Substitutions in a minibinder against ElaA

The target is the bacterial protein ElaA.

Target sequence: MTWAIAEAATDDDRAACLALRIAVFCGEQGVTREEEIDGLDEGARHLLATVDGAPAGTLRLRFTGEAAKIERVCVARAHRGTGLGAALLREGLRVAAEAGATEARLGAQVAVIPFYERLGFAAHGPEYLDARIPHRDMTRPLP

Starting minibinder sequence: SEILVLIILNKSKKPYDIGAFKLRGKYYITVGGVGFPDEFFLVKKEDVEKKLNELIEFVRARN

The structures and binding outcomes that follow are all computed predictions, with nothing measured.

Variant 1. We begin with F40->M, in the binder's fourth strand, where the phenylalanine rests on target L20 and P55. Against the starting design, our first reference, predicted binding goes down. No reliable pose emerges, so we can only infer that a flexible methionine covers this nonpolar patch less well than a ring. We keep F40.

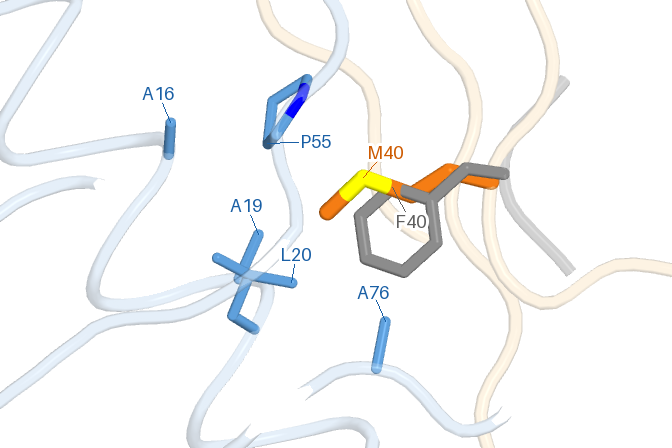
Binder F40->M beside target L20, P55 and A76, with the old side chain gray, the new one orange and target residues blue. Dashes in these pictures mark polar contacts in a single prediction; the discussion ignores those that don't recur across predictions.

Variant 2. Next comes V5->S/L6->E/L23->K. In the binder's first strand, V5 meets target I22 and R33, while L6 only grazes that arginine. Binder L23, in the second strand, lies against target D13, A16, L48 and P55. We'd expect weaker binding than the reference's, and the pose is uncertain. Losing nonpolar contact is a plausible cause, though this variant cannot apportion the blame. None of the substitutions is kept.

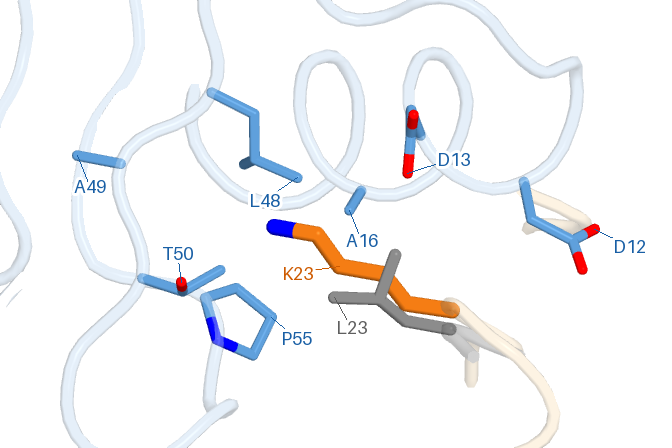
Binder L23->K near target D13, A16, L48 and P55, with the variant laid onto the earlier design's pose.

Variant 3. Now take D38->Y. This binder loop aspartate sits against target E28, bringing like charges together. Interaction with the target is predicted to be essentially unaffected. The tyrosine contacts target A23 and E28, and binder P37 reaches target R77, but neither these contacts nor removing the charge brings a clear benefit. D38 stays.

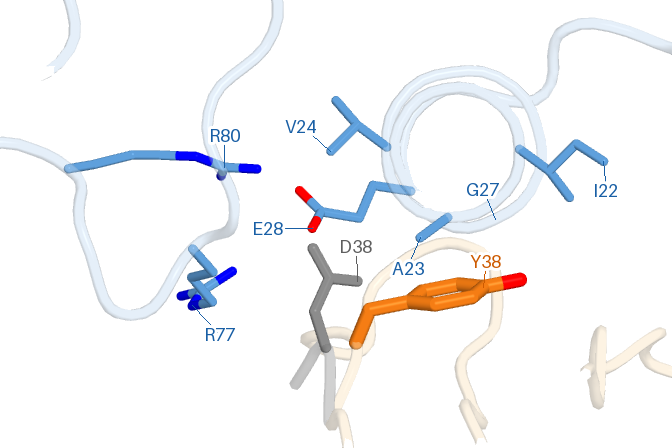
Binder D38->Y with target A23, E28, R77 and R80.

Variant 4. Here is L23->K alone, replacing the binder leucine that touches target D13, A16, L48 and P55. The predicted direction for binding is downward, with no dependable pose. We might imagine lysine pairing with target D13, but the rest of the patch is nonpolar and probably accommodates a charge poorly. We keep the leucine.

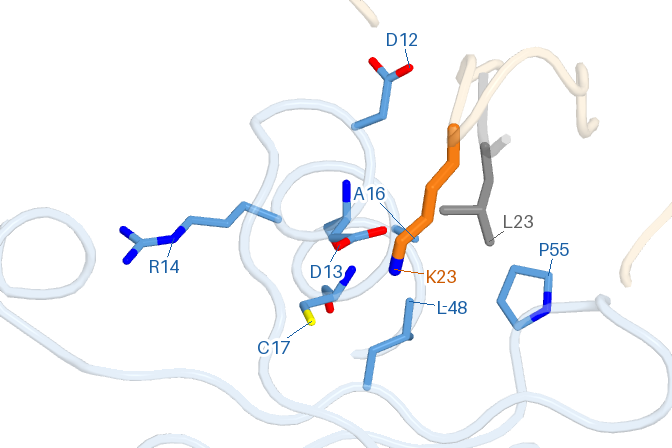
Binder L23->K, superimposed on the earlier design's pose, among target D13, A16, L48 and P55.

Variant 5. I7->E changes a residue in the binder's first strand that leans on target R33. For this variant, we'd expect much stronger binding than the reference's. The glutamate only brushes target R33, while binder P37 gains contact with target R77. A negative charge near the arginine may help, but no salt bridge appears, and the contacts don't explain so large a gain. I7->E joins the reference.

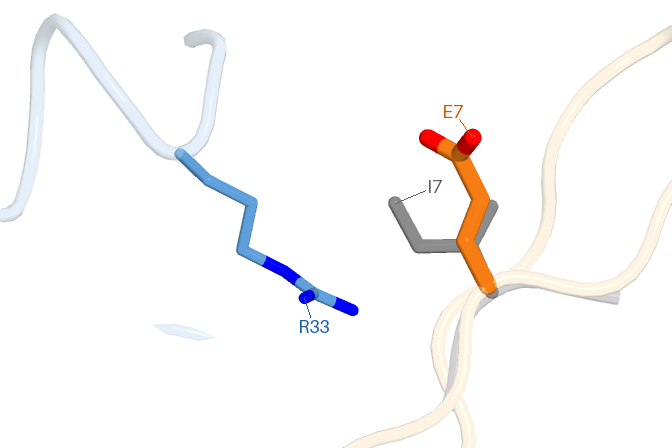
Binder I7->E next to target R33.

Variant 6. We turn to D38->I. In the new reference, binder D38 still lies against target E28, but its backbone now hydrogen-bonds to that residue. It also has a hydrogen bond to the backbone of target R77 and a salt bridge with target R80. With isoleucine, interaction is predicted to be strongly disfavoured, and the binder cannot be placed reliably. Losing those polar links may contribute. Since tyrosine is tolerated in the starting design, isoleucine's branching next to the backbone may also suit this loop badly. D38 remains.

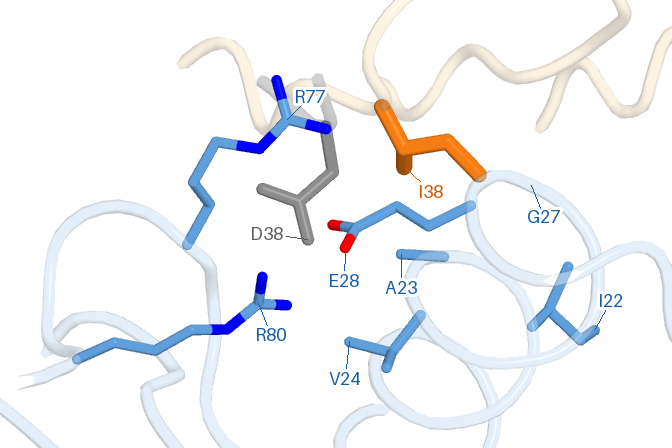
Binder D38->I with target E28, R77 and R80.

Variant 7. G33->Q adds a side chain to a binder loop glycine that skims target G27 and E28. Predicted binding falls sharply, and there is no trustworthy pose to inspect. Glycine fits tight spaces and allows unusual backbone angles, and this loop may need either property. We retain G33.

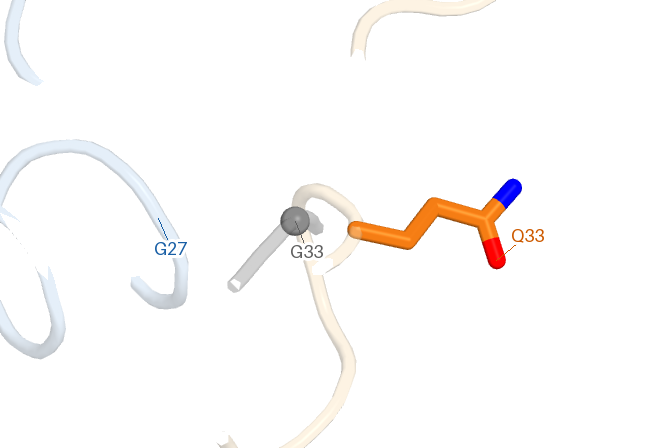
Binder G33->Q beside target G27.

Variant 8. L23->Y puts an aromatic ring in place of the binder leucine that we saw against target D13, A16, L48 and P55. We'd expect binding to be far weaker than the reference's. With the pose unresolved, the explanation is tentative: tyrosine's hydroxyl, like lysine's charged tip, may be poorly satisfied on this mostly nonpolar surface. L23 stays.

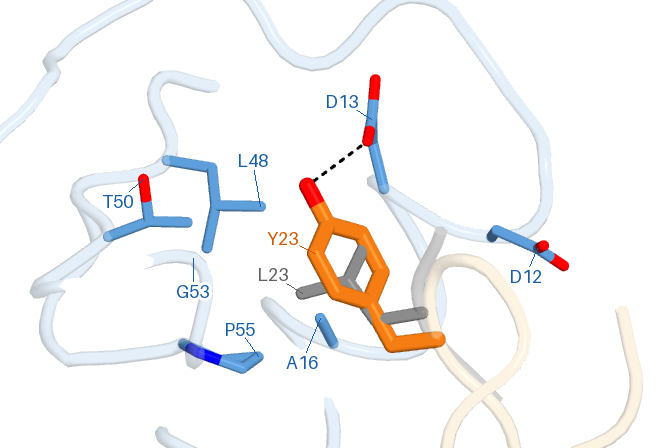
Binder L23->Y among target D13, A16, L48, T50 and P55.

Variant 9. Consider D17->F, in the binder's second strand. The aspartate touches target I22 and forms a salt bridge with target R33. Under this substitution, interaction is predicted to be favoured. The ring spreads across target I22, C26, G27 and R33, although binder V5 loses touch with target I22. Broader packing seems to outweigh the salt bridge, which may be worth little if exposed to water. We carry F17 forward.

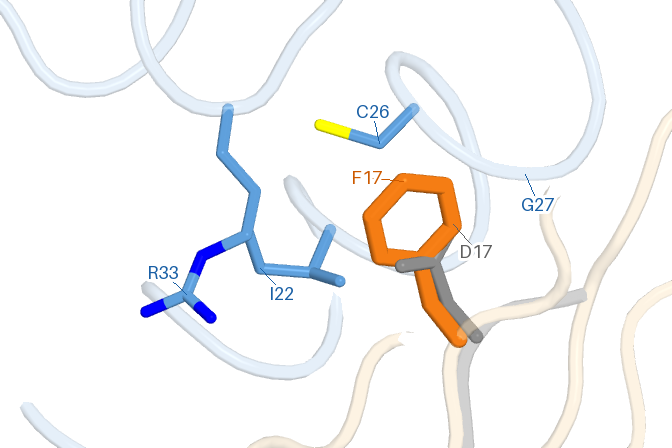
Binder D17->F with target I22, C26, G27 and R33.

Variant 10. G32->S alters a glycine in the binder's third strand that makes only glancing contact with target G27. Predicted binding moves steeply upward. The serine sits against target A23 and hydrogen-bonds to its backbone. Elsewhere, binder S1 gains a hydrogen bond to target D12 and binder D38 a backbone hydrogen bond to target E28, while binder I3 leaves target A15. A small polar side chain plausibly fills a gap beside the target helix. S32 enters the reference.

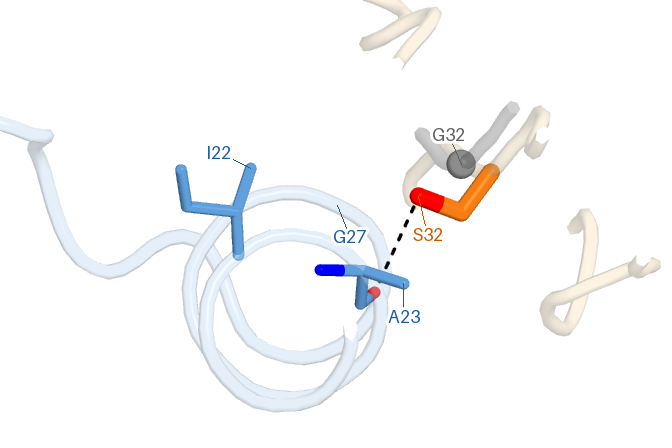
Binder G32->S near target I22, A23 and G27.

Variant 11. Now we have E2->N/G19->V/D38->M. Binder E2, near the chain's start, and G19, in the second strand, have no lasting target contacts. Binder D38 engages target E28, A76, R77 and R80. We'd expect this variant to bind more strongly than the reference.

Binder N2 hydrogen-bonds to target D12, binder V19 covers target A19 and I22, and binder M38 lies across target A23, V24, E28, A76 and R77. Binder S1 loses its contacts, while I3 regains target A15. Added nonpolar contact and less repulsion from target E28 may offset the lost salt bridge to target R80, but no single substitution can take the credit. All three go forward.

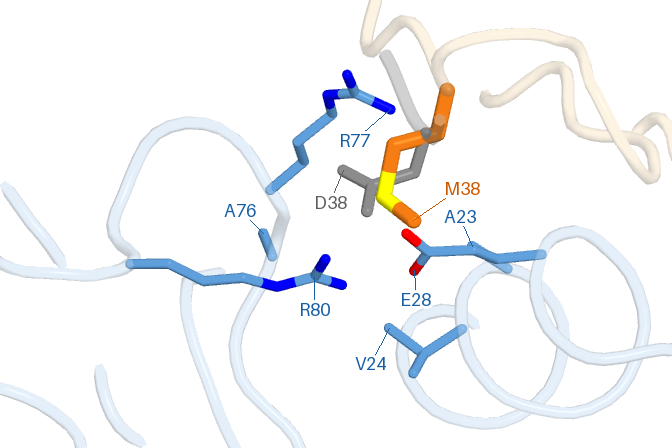
Binder D38->M among target A23, V24, E28, A76, R77 and R80.

Variant 12. F17->M replaces the binder ring lying over target I22, C26, G27 and R33. Predicted interaction is about unchanged. Methionine reaches the same residues, with some reshuffling of contacts at binder I3, S32 and M38. This suggests the position needs nonpolar bulk more than aromaticity. The reference keeps F17.

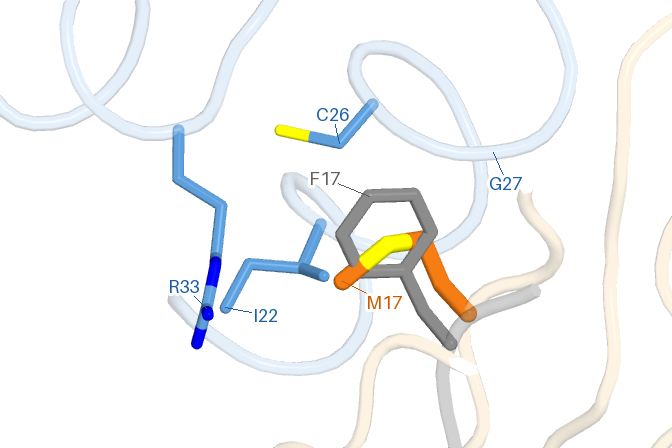
Binder F17->M with target I22, C26, G27 and R33.

Variant 13. V5->L lengthens a side chain in the binder's first strand that meets target I22 and R33. Predicted binding shows no clear move either way. Leucine finds the same partners, so its extra carbon apparently adds little. V5 stays.

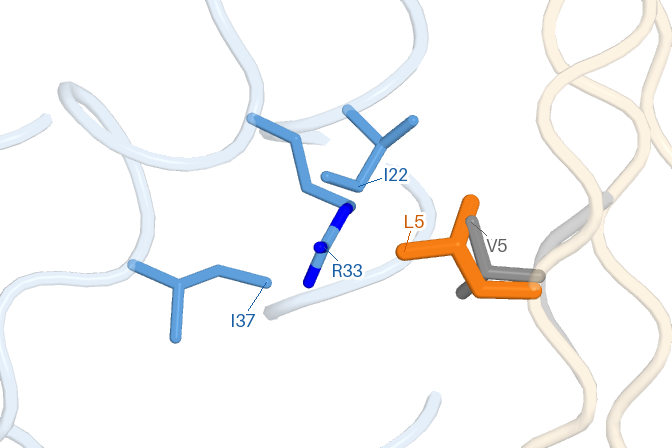
Binder V5->L near target I22, R33 and I37.

Variant 14. F21->L/K22->I/Y28->F spans the binder's second and third strands. Binder F21 rests on target A16, A19 and P55, binder K22 grazes target D12, and binder Y28 covers target A54 and P55. We'd expect binding on par with the reference's. Binder L21 loses target P55, while I22 and F28 of the binder keep their predecessors' contacts. Other contacts shift in both directions. These positions seem tolerant, though opposing effects could be cancelling. The reference is unchanged.

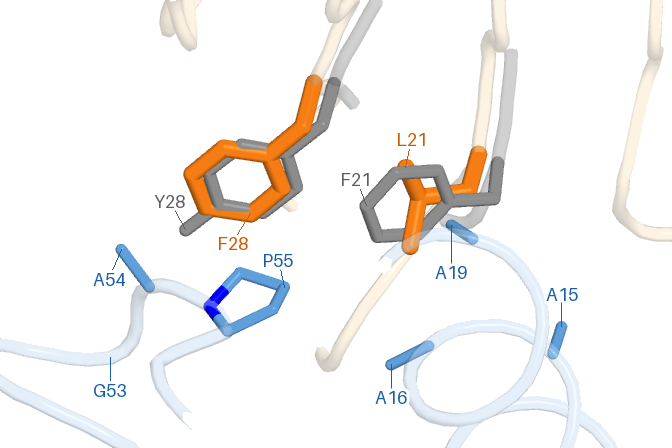
Binder F21->L/Y28->F with target A16, A19, A54 and P55.

Variant 15. Next is V19->I/L23->F/V34->I. Binder V19 touches target A19 and I22, binder L23 touches target A16, L48 and P55, and binder loop residue V34 shares a backbone-to-backbone hydrogen bond with target G27. Interaction is predicted to be largely unaffected.

Those contacts all persist. Binder I19 adds target A23, binder F23 adds target D12, D13 and T50, and binder I34 adds target Q29, but binder I3 and M38 lose some packing. More contact at the substituted sites need not improve the prediction. Phenylalanine's acceptance here also hints that the hydroxyl is tyrosine's difficulty at binder position 23, although the backgrounds differ. We keep none of these substitutions.

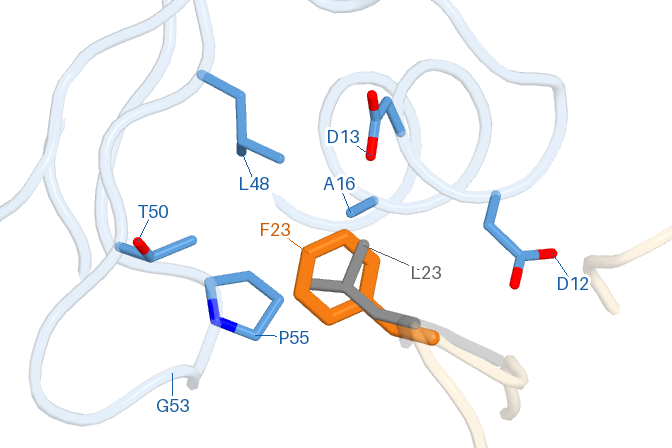
Binder L23->F among target D12, D13, A16, L48, T50 and P55.

Variant 16. S32->N enlarges the binder serine, which in the present reference rests on target A23 without a steady hydrogen bond. Predicted binding heads downward. Asparagine hydrogen-bonds to the backbone of target A23 and also reaches target G27. However, binder F17 loses target G27, and binder M38 loses target E28 and R77. The larger side chain may be displacing its neighbours from the surface. We retain S32.

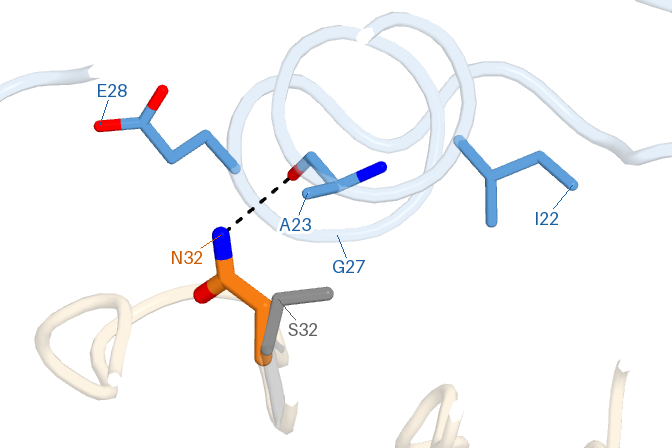
Binder S32->N beside target I22, A23, G27 and E28.

Variant 17. K22->S shortens a lysine in the binder's second strand that only just reaches target D12. We'd expect binding to be much like the reference's. Serine's contact with that aspartate is equally faint, and gains at binder L23 and S32 accompany losses at binder M38 and F40. The position probably contributes little to the interface, and K22 stays.

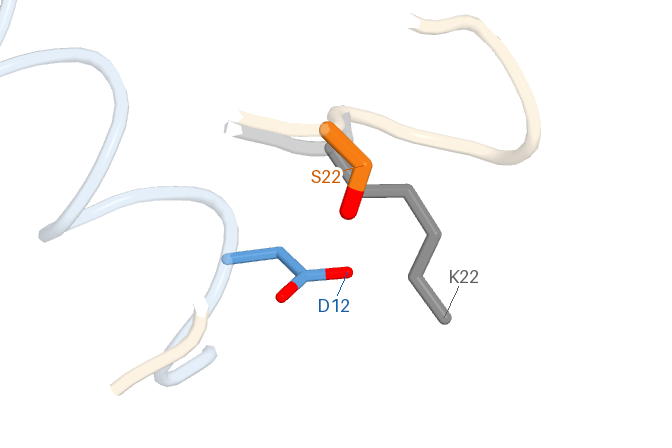
Binder K22->S near target D12.

The best design overall is variant 11, which carries E2->N/I7->E/D17->F/G19->V/G32->S/D38->M. Its predicted binding is far stronger than the starting design's, and its interface is modelled with confidence.

Final minibinder sequence: SNILVLEILNKSKKPYFIVAFKLRGKYYITVSGVGFPMEFFLVKKEDVEKKLNELIEFVRARN

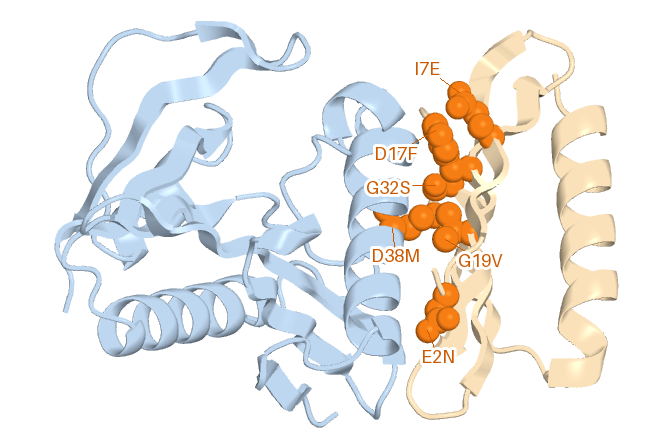
The whole final complex, with the target pale blue, the binder pale orange and side chains that differ from the start as orange spheres.

So what does ElaA want from a binder? The predictions favour nonpolar cover along the target helix from A15 to G27, supplied by binder I3, V5, F17, V19 and F21. At binder position 17, phenylalanine is preferred to a salt-bridging aspartate, and methionine serves about as well. Around target P55, they favour leucine at binder position 23, with phenylalanine apparently tolerated, and phenylalanine over methionine at 40, with the ring of binder Y28 alongside.

Polar residues have particular places: glutamate at binder position 7, near target R33, and a small serine at binder position 32, against target A23. Binder N2 and R24 pair with target D12 and D13, and the backbone of binder V34 with target G27, though none of these links is tested alone. Methionine at binder position 38 spans target A23, V24, E28, A76 and R77, but like N2 and V19 it is favoured only as part of a combination.

On the binder, the predictions argue against lysine or tyrosine at 23, asparagine at 32, glutamine in place of the glycine at 33, and isoleucine at 38.